The target is the quinol monooxygenase YgiN from Pseudomonadota. Its binding site spans strands of mixed hydrophobic and charged character, neighboring helices, and loops bearing arginines.

Target sequence: MNAPLVIIALVRARPGAQAELLAAQTRLVQETRKAPGCIRYELNLSEDGSGRVAFVEQWESPALWQQHMQSPYMQAFRDSAGHLIGEFDLLQMRQAA

The binder is an antibody Fv, numbered sequentially along each chain. Its residues are marked heavy or light.

Starting design: VH: EVQLVESGGGLVQPGGSLRLSCAASGFTFSDYKMNWVRQAPGKGLEWVGQIRYKPLFYTTHYAESVKGRFTISRDDSKNSLYLQMNSLKTEDTAVYYCARNGLDTFSIDYWGQGTTVTVSS VL: DIVMTQTPLSLSVTPGQPASISCKSSQSVVGWFNNILLNWVLQKPGQSPQRLIYEASNRDSGVPDRFSGSGSGTDFTLKISRVEAEDVGVYYCMQQVQGITFGQGTKLEIK

Structure prediction before any mutation:
């Protein structure tokens, strides 16, 4: 594969959990940016008033992204903050231009 | 408070077409993924398909039994969900329910009253 | 597709007695965030379906505490501690981890 893997992850907290989830997600960003193959890992707040956030990610390969998804720090995030998540959708894409 | 009201059911011949509507009220419709679920006479519940919302590009997913024949759409300005049914078969005879996907439970949380579609010669 | 299998398919219960319904999935219904995407739905006679239990064990608002859900992984149970006449109908388990599929339904009757 020559083009980077692109991931768009859309997340919304359960009612009342937005601040706590955002704090946990911010810590996750810090760990993820150190990961092998991470080209870009950005946490973005929607401006539409919904409270939704978007992760915009680029990875050198699908294998390295899978390694990130199975990492101890990701498991720690799921264990400590997963219950705060009310909605989650993930788009796996390749860069076309 | 949350209300989902289906309409557009009726009698149609095999091979025909029909368009169902679902009017939503009591919540911010554009924030929710929406489903169609059907129930054939005397049978259990069967998922038909789902439409996502604007941030997910209104993408749709369908049960294999209806793929290529049914199209789900929505108009967020009218708080309305639609099901276009083409190439109808007798096995499509059912009550069709509009169903909302809850934001904080990852699952259907409210159902409409249903509208009846009968496909018969 | 994840197949949901309910047992029994029909249940006749004396009022005031307990009832138990089993639901087994062909694959885990635990989501990526360790949440259990297993619901119980009741369809009373002549009515549309209504959700009773979400995430395996959480009662929806207004659901009496005689209803309880339990289970993990692939094996789930809905219990009614004391069946009442208003509990008659068809109970479905459903999963929403991979598409949406329903169990066959369990018809609860009063004898």
């Amino acid at each position: 594969m020559n083009a980077p893997l692109v991931i768009i992850a859309l997340v919304r907290a359960r009612p009342g959990a937005q601040a706590e989830l955002l704090a946990a997600q911010t810590r996750l960003v810090q760990e993820t940016r150190k990961a092998p193959g991470c080209i870009r890992y950005e946490l973005n707040l929607s401006e539409d008033g919904s409270g939704r956030v978007a992760f915009v990610e680029q990875w050198e390969s699908p294998a390295l992204w899978q390694q990130h998804m199975q990492s101890p720090y990701m498991q720690a995030f799921r264990d400590s903050a997963g219950h705060l998540i009310g909605e989650f959708d993930l788009l796996q894409m390749r860069q076309a231009a | 408070e949350v209300q989902l009201v289906e309409s557009g059911g009726g009698l149609v011949q095999p091979g025909g077409s029909l368009r169902l509507s679902c009017a939503a009220s009591g919540f911010t419709f554009s924030d929710y993924k929406m489903n169609w679920v059907r129930q054939a006479p005397g049978k259990g519940l069967e998922w038909v398909g789902q439409i996502r919302y604007k941030p997910l590009f209104y993408t749709t997913h369908y049960a294999e039994s209806v793929k290529g024949r049914f199209t789900i759409s929505r108009d967020d300005s009218k708080n309305s969900l639609y099901l276009q049914m083409n190439s109808l078969k007798t096995e499509d005879t059912a009550v069709y329910y509009c169903a909302r996907n809850g934001l904080d439970t990852f699952s259907i949380d409210y159902w409409g009253q249903g509208t009846t579609v009968t496909v018969s010669s | 597709d994840i197949v949901m299998t309910q047992t029994p398919l029909s249940l006749s219960v004396t009022p005031g007695q307990p009832a138990s319904i089993s639901c087994k999935s062909s694959q885990s219904v635990v989501g990526w965030f360790n949440n259990i995407l297993l619901n119980w739905v009741l369809q009373k006679p002549g009515q549309s379906p209504q959700r009773l239990i979400y995430e395996a064990s959480n009662r929806d608002s207004g659901v009496p505490d005689r209803f309880s859900g339990s289970g993990s992984g692939t094996d789930f149970t809905l219990k009614i501690s004391r069946v009442e006449a208003e509990d008659v109908g068809v109970y479905y388990c459903m999963q929403q981890v991979q598409g949406i599929t329903f169990g066959q339904g369990t018809k609860l009757e009063i004898k």

Nothing here is measured: all structures and outcomes are predictions. Each round edits the baseline, the best design so far.

## Round 1: heavy Y53F

Heavy Y53F improves predicted binding over the start and is kept. Without its hydroxyl, this CDR-H2 ring gives up a hydrogen bond to target E87 and packs against target L10, while heavy D31 gains a salt bridge to target R52. These gains plausibly outweigh the lost bond.

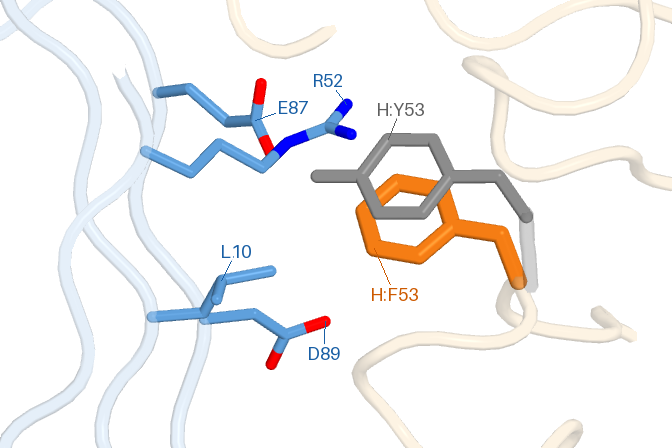
Heavy Y53F, with the old side chain gray, the new one orange, and target L10, R52, E87 and D89 blue. The close-ups each come from a single predicted structure, whose polar contacts are dashed; the text goes by what most predictions agree on, which may be fewer bonds.

## Round 2: heavy F57V + L103Q

The heavy F57V + L103Q variant is predicted to bind less tightly than the baseline. Glutamine adds a hydrogen bond to target R12, but the shorter valine loses target L91, and heavy F53 leaves target L10. Lost hydrophobic packing may dominate.

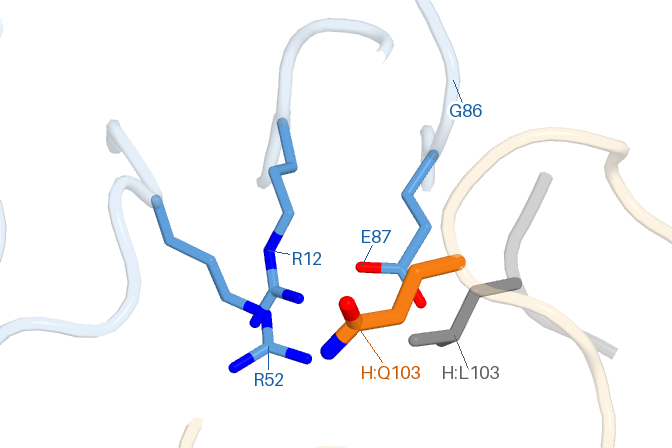
Heavy L103Q near target R12, G86 and E87.

## Round 3: heavy D31N + L56G

Were the binder to take on heavy D31N + L56G, we would expect weaker binding. Neutral asparagine loses the salt bridge to target R52, and glycine cannot replace leucine against target L10, D89 and L91. The antibody also sits differently, so neither loss can be singled out.

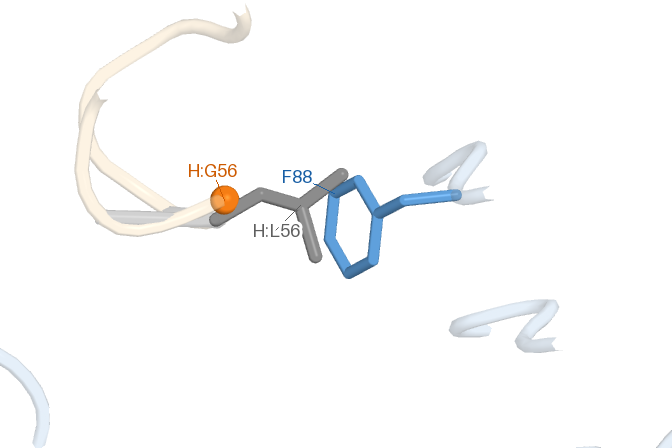
Heavy L56G near target F88, with the old binder laid onto the new pose.

## Round 4: heavy R52V + P55D

With heavy R52V + P55D, the complex is predicted to form far less readily. In the baseline, heavy R52 pairs with target D89 and heavy P55 rests on target L10. The variant cannot be placed reliably; removing a positive charge and adding a negative one near this acidic residue probably suits it poorly.

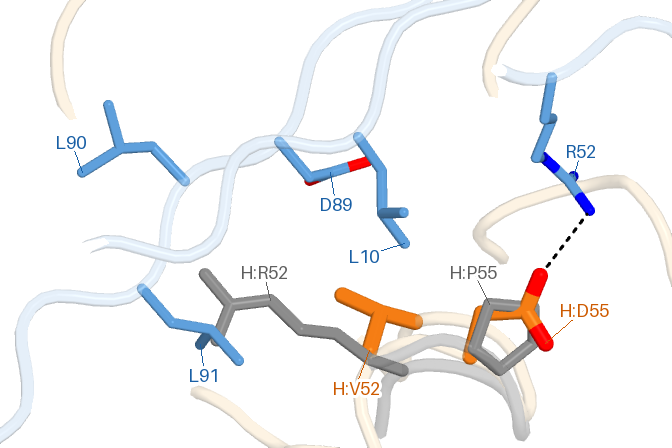
Heavy R52V + P55D near target L10, D89 and L91.

## Round 5: heavy F57M + light W32L

Take heavy F57M + light W32L: predicted affinity falls sharply. The original rings cover separate patches, heavy F57 on target L91 and light W32 on target W65, M69 and F88. No dependable structure emerges, but the nonaromatic replacements may cover these surfaces less well.

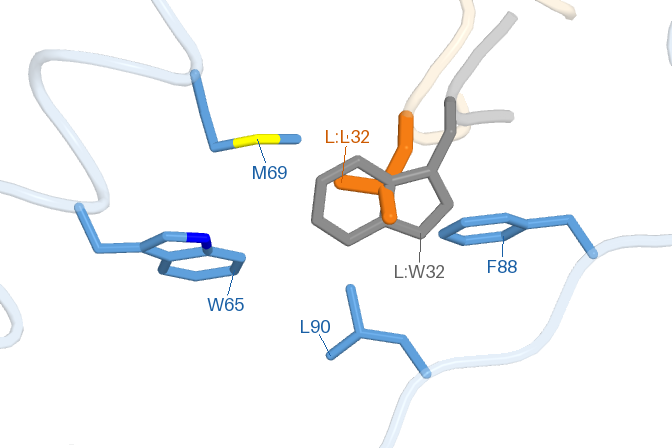
Light W32L near target W65, M69 and F88.

## Round 6: heavy D104N

Against the baseline, heavy D104N is computed to bind more strongly, and it carries forward. This CDR-H3 residue keeps its backbone hydrogen bond to target R14 and adds one, backbone to backbone, with target G86. Light W32 also regains a hydrogen bond to target R78. Removing the charge may help the loop settle.

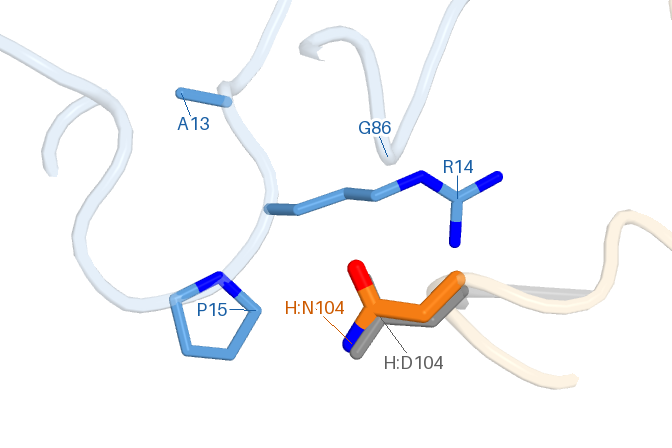
Heavy D104N near target R14, P15 and G86.

## Round 7: heavy L103G

Heavy L103G weakens predicted binding. Leucine and glycine alike only graze target R12, G86 and E87, yet neighboring heavy N104 loses both hydrogen bonds. Glycine's flexibility probably loosens the loop, so a residue with little contact can still matter.

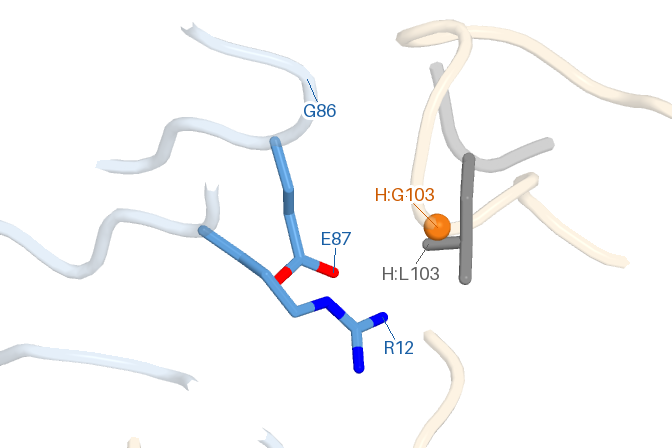
Heavy L103G near target R12, G86 and E87.

## Round 8: light W32S + N34M

The light W32S + N34M variant is modelled as binding much less tightly. Serine retains the backbone hydrogen bond to target R78 but loses the ring's packing on target M69 and F88. Methionine, like the asparagine before it, makes only glancing contact. The missing tryptophan is the likelier cause, though it is not tested alone.

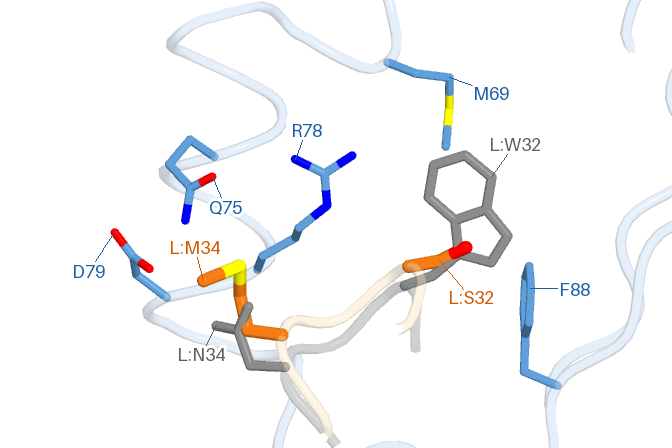
Light W32S + N34M near target M69, R78 and F88.

## Round 9: heavy F53Y + N104G

Adopting heavy F53Y + N104G would bring a predicted loss of affinity. Glycine preserves both backbone hydrogen bonds, while tyrosine leaves target L10 to bond with target E87 again. This agrees with round 1, although glycine may contribute.

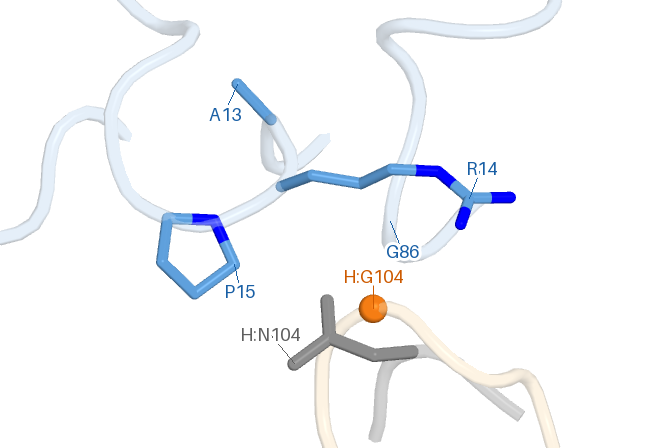
Heavy N104G near target R14, P15 and G86.

## Round 10: heavy N104W

With heavy N104W, the complex is expected to form about as readily, and the baseline stays. Tryptophan loses the hydrogen bond with target G86 but lies against target R12, P15 and G86. The added packing seems to compensate.

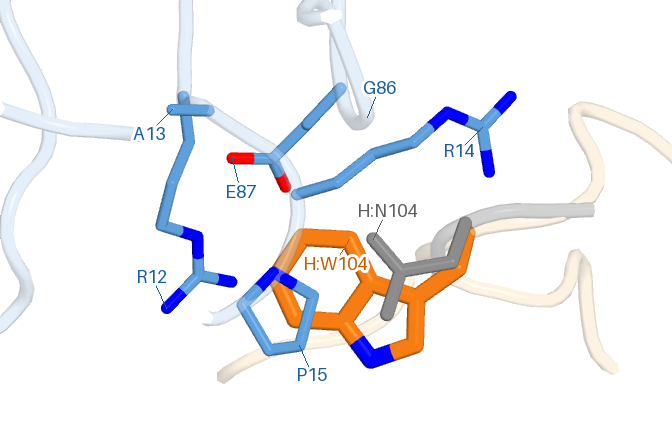
Heavy N104W near target R12, R14, P15 and G86.

## Round 11: heavy F53I + N104D

Take heavy F53I + N104D: predicted affinity is roughly maintained, and neither edit is kept. Isoleucine only brushes target L10, while aspartate trades the bond with target G86 for a salt bridge to target R12 and contact with target P15. Since round 6 favors asparagine, isoleucine may be offsetting a cost.

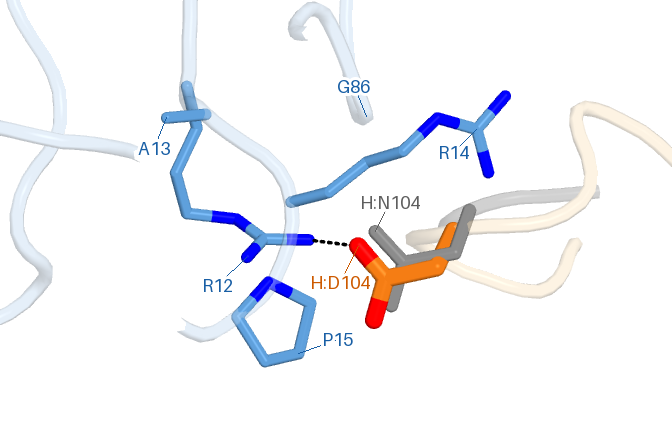
Heavy N104D near target R12, R14, P15 and G86.

## Round 12: heavy L103G + N104D

Against the baseline, heavy L103G + N104D gives weaker computed binding. Heavy position 103 still skims the surface, and heavy position 104 loses its hydrogen bonds to target R14 and G86. Each replacement is also the poorer choice when compared alone.

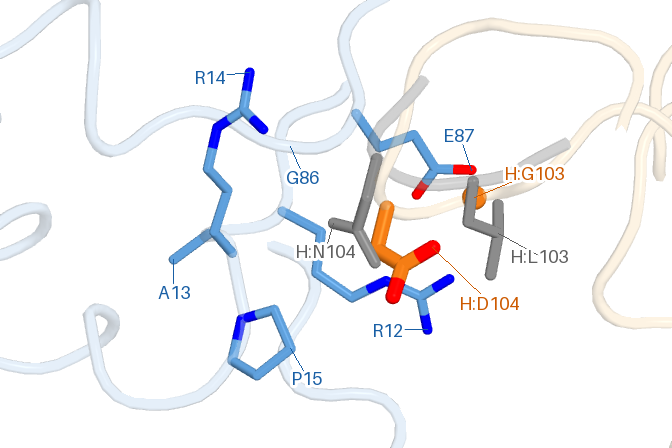
Heavy L103G + N104D near target R12, R14 and G86.

## Round 13: heavy R52Y

For heavy R52Y, the prediction is weakened binding. Tyrosine lies against target D89 and L91 but cannot reproduce arginine's salt bridge to that aspartate. Charge appears to matter more than bulk here.

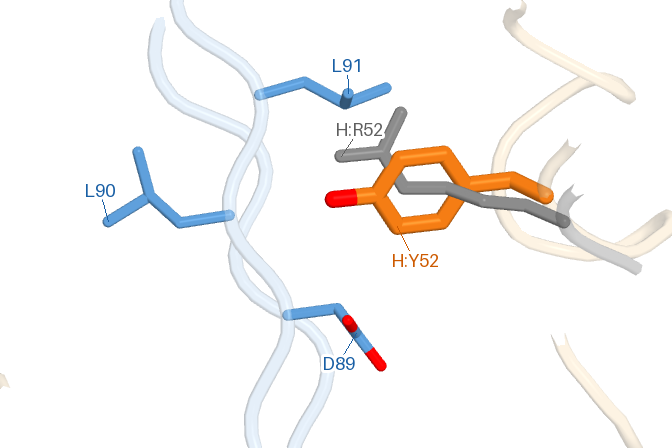
Heavy R52Y near target D89, L90 and L91.

## Round 14: heavy K33G

The heavy K33G variant is predicted to bind far less tightly, and its placement becomes uncertain. The CDR-H1 lysine supplies the other salt bridge to target D89. This single edit suggests that the pairing anchors the interface, although glycine may also unsettle the loop.

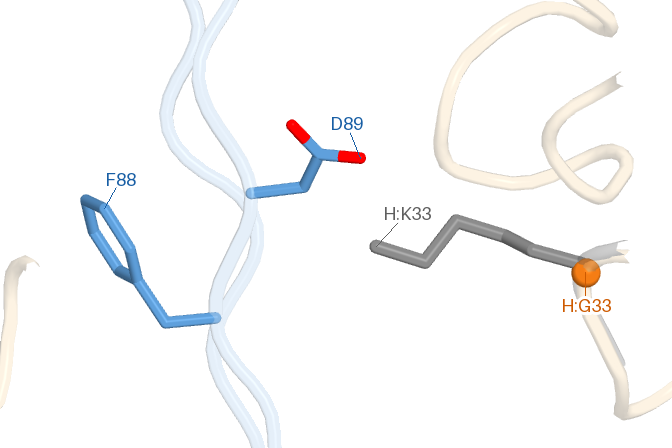
Heavy K33G near target F88 and D89, with the variant laid onto the earlier pose.

## Round 15: heavy D31E + F53I

Taking on heavy D31E + F53I improves modelled binding, and both edits join the baseline. The longer glutamate forms salt bridges with target R12 as well as target R52. Isoleucine touches target L10 more lightly than phenylalanine, while heavy K33 now also packs against target D89. Either edit could be responsible.

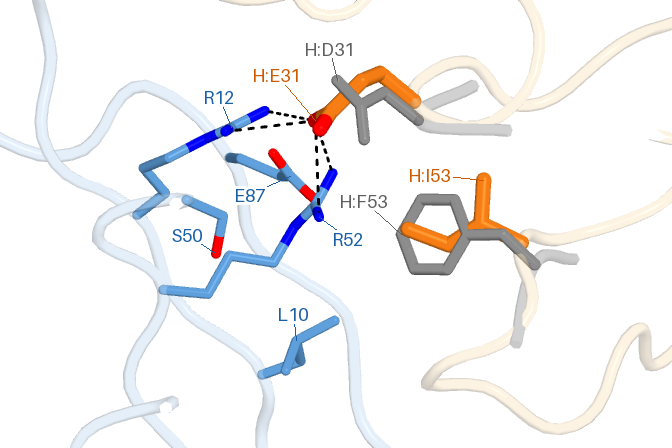
Heavy D31E + F53I near target L10, R12 and R52.

## Round 16: heavy Y32H + L56M

With heavy Y32H + L56M, the complex is expected to form much less readily. Neither residue at heavy position 32 holds a lasting target contact, and methionine keeps leucine's partners while adding target L90. The contacts do not explain this loss.

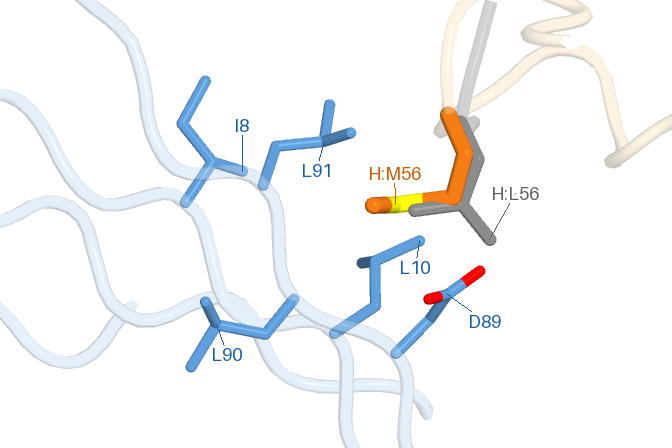
Heavy L56M near target L10, D89, L90 and L91.

## Round 17: heavy E31D + N101Y

Take heavy E31D + N101Y: predicted affinity improves, and both edits are kept. Aspartate gives up target R12 but holds target R52, and heavy position 101 has no stable target contact before or after. The contacts leave the gain unexplained; tyrosine might support CDR-H3 indirectly.

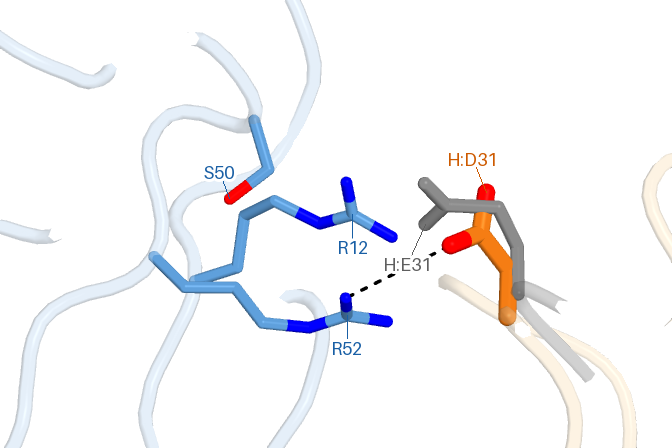
Heavy E31D near target R12, S50 and R52.

## The resulting design

The best design comes from round 17. It differs from the start by heavy Y53I + N101Y + D104N and is predicted to bind far better, with a confidently modelled interface.

Final design: VH: EVQLVESGGGLVQPGGSLRLSCAASGFTFSDYKMNWVRQAPGKGLEWVGQIRIKPLFYTTHYAESVKGRFTISRDDSKNSLYLQMNSLKTEDTAVYYCARYGLNTFSIDYWGQGTTVTVSS VL: DIVMTQTPLSLSVTPGQPASISCKSSQSVVGWFNNILLNWVLQKPGQSPQRLIYEASNRDSGVPDRFSGSGSGTDFTLKISRVEAEDVGVYYCMQQVQGITFGQGTKLEIK

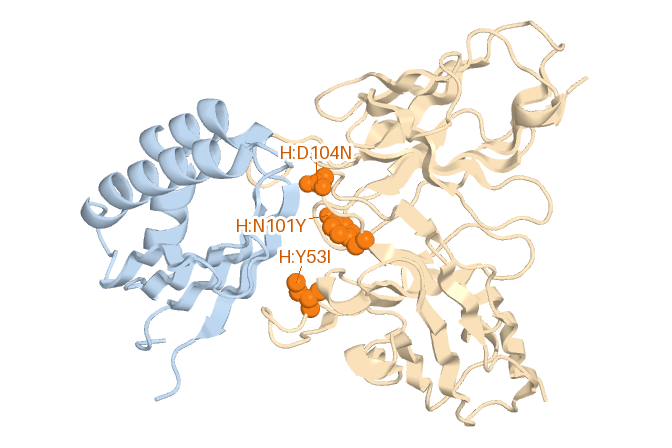
The final complex, with the target pale blue, the binder pale orange, and side chains that differ from the start as orange spheres.

## What this target wants

The predictions favor positive side chains at heavy 33 and 52 facing target D89, and an acidic one at heavy 31 facing target R52. Around these, they favor hydrophobic cover: heavy L56 and F57 over the patch formed by target I8, L10 and L91, and light W32 against target W65, M69 and F88. The evidence for heavy 31 and for this cover comes from paired edits. Heavy F106 and light F33 also pack around target I85, and light E55 pairs with target R14, but these positions are untested.

At heavy 53, the predictions lean toward nonpolar phenylalanine or isoleucine over tyrosine. At heavy 104, they prefer asparagine to aspartate and tolerate tryptophan. Tyrosine at heavy 101 accompanies a gain without steady contact. They argue against removing either charge at target D89, shrinking the aromatic contacts, placing glycine at heavy 103, or combining heavy Y32H + L56M.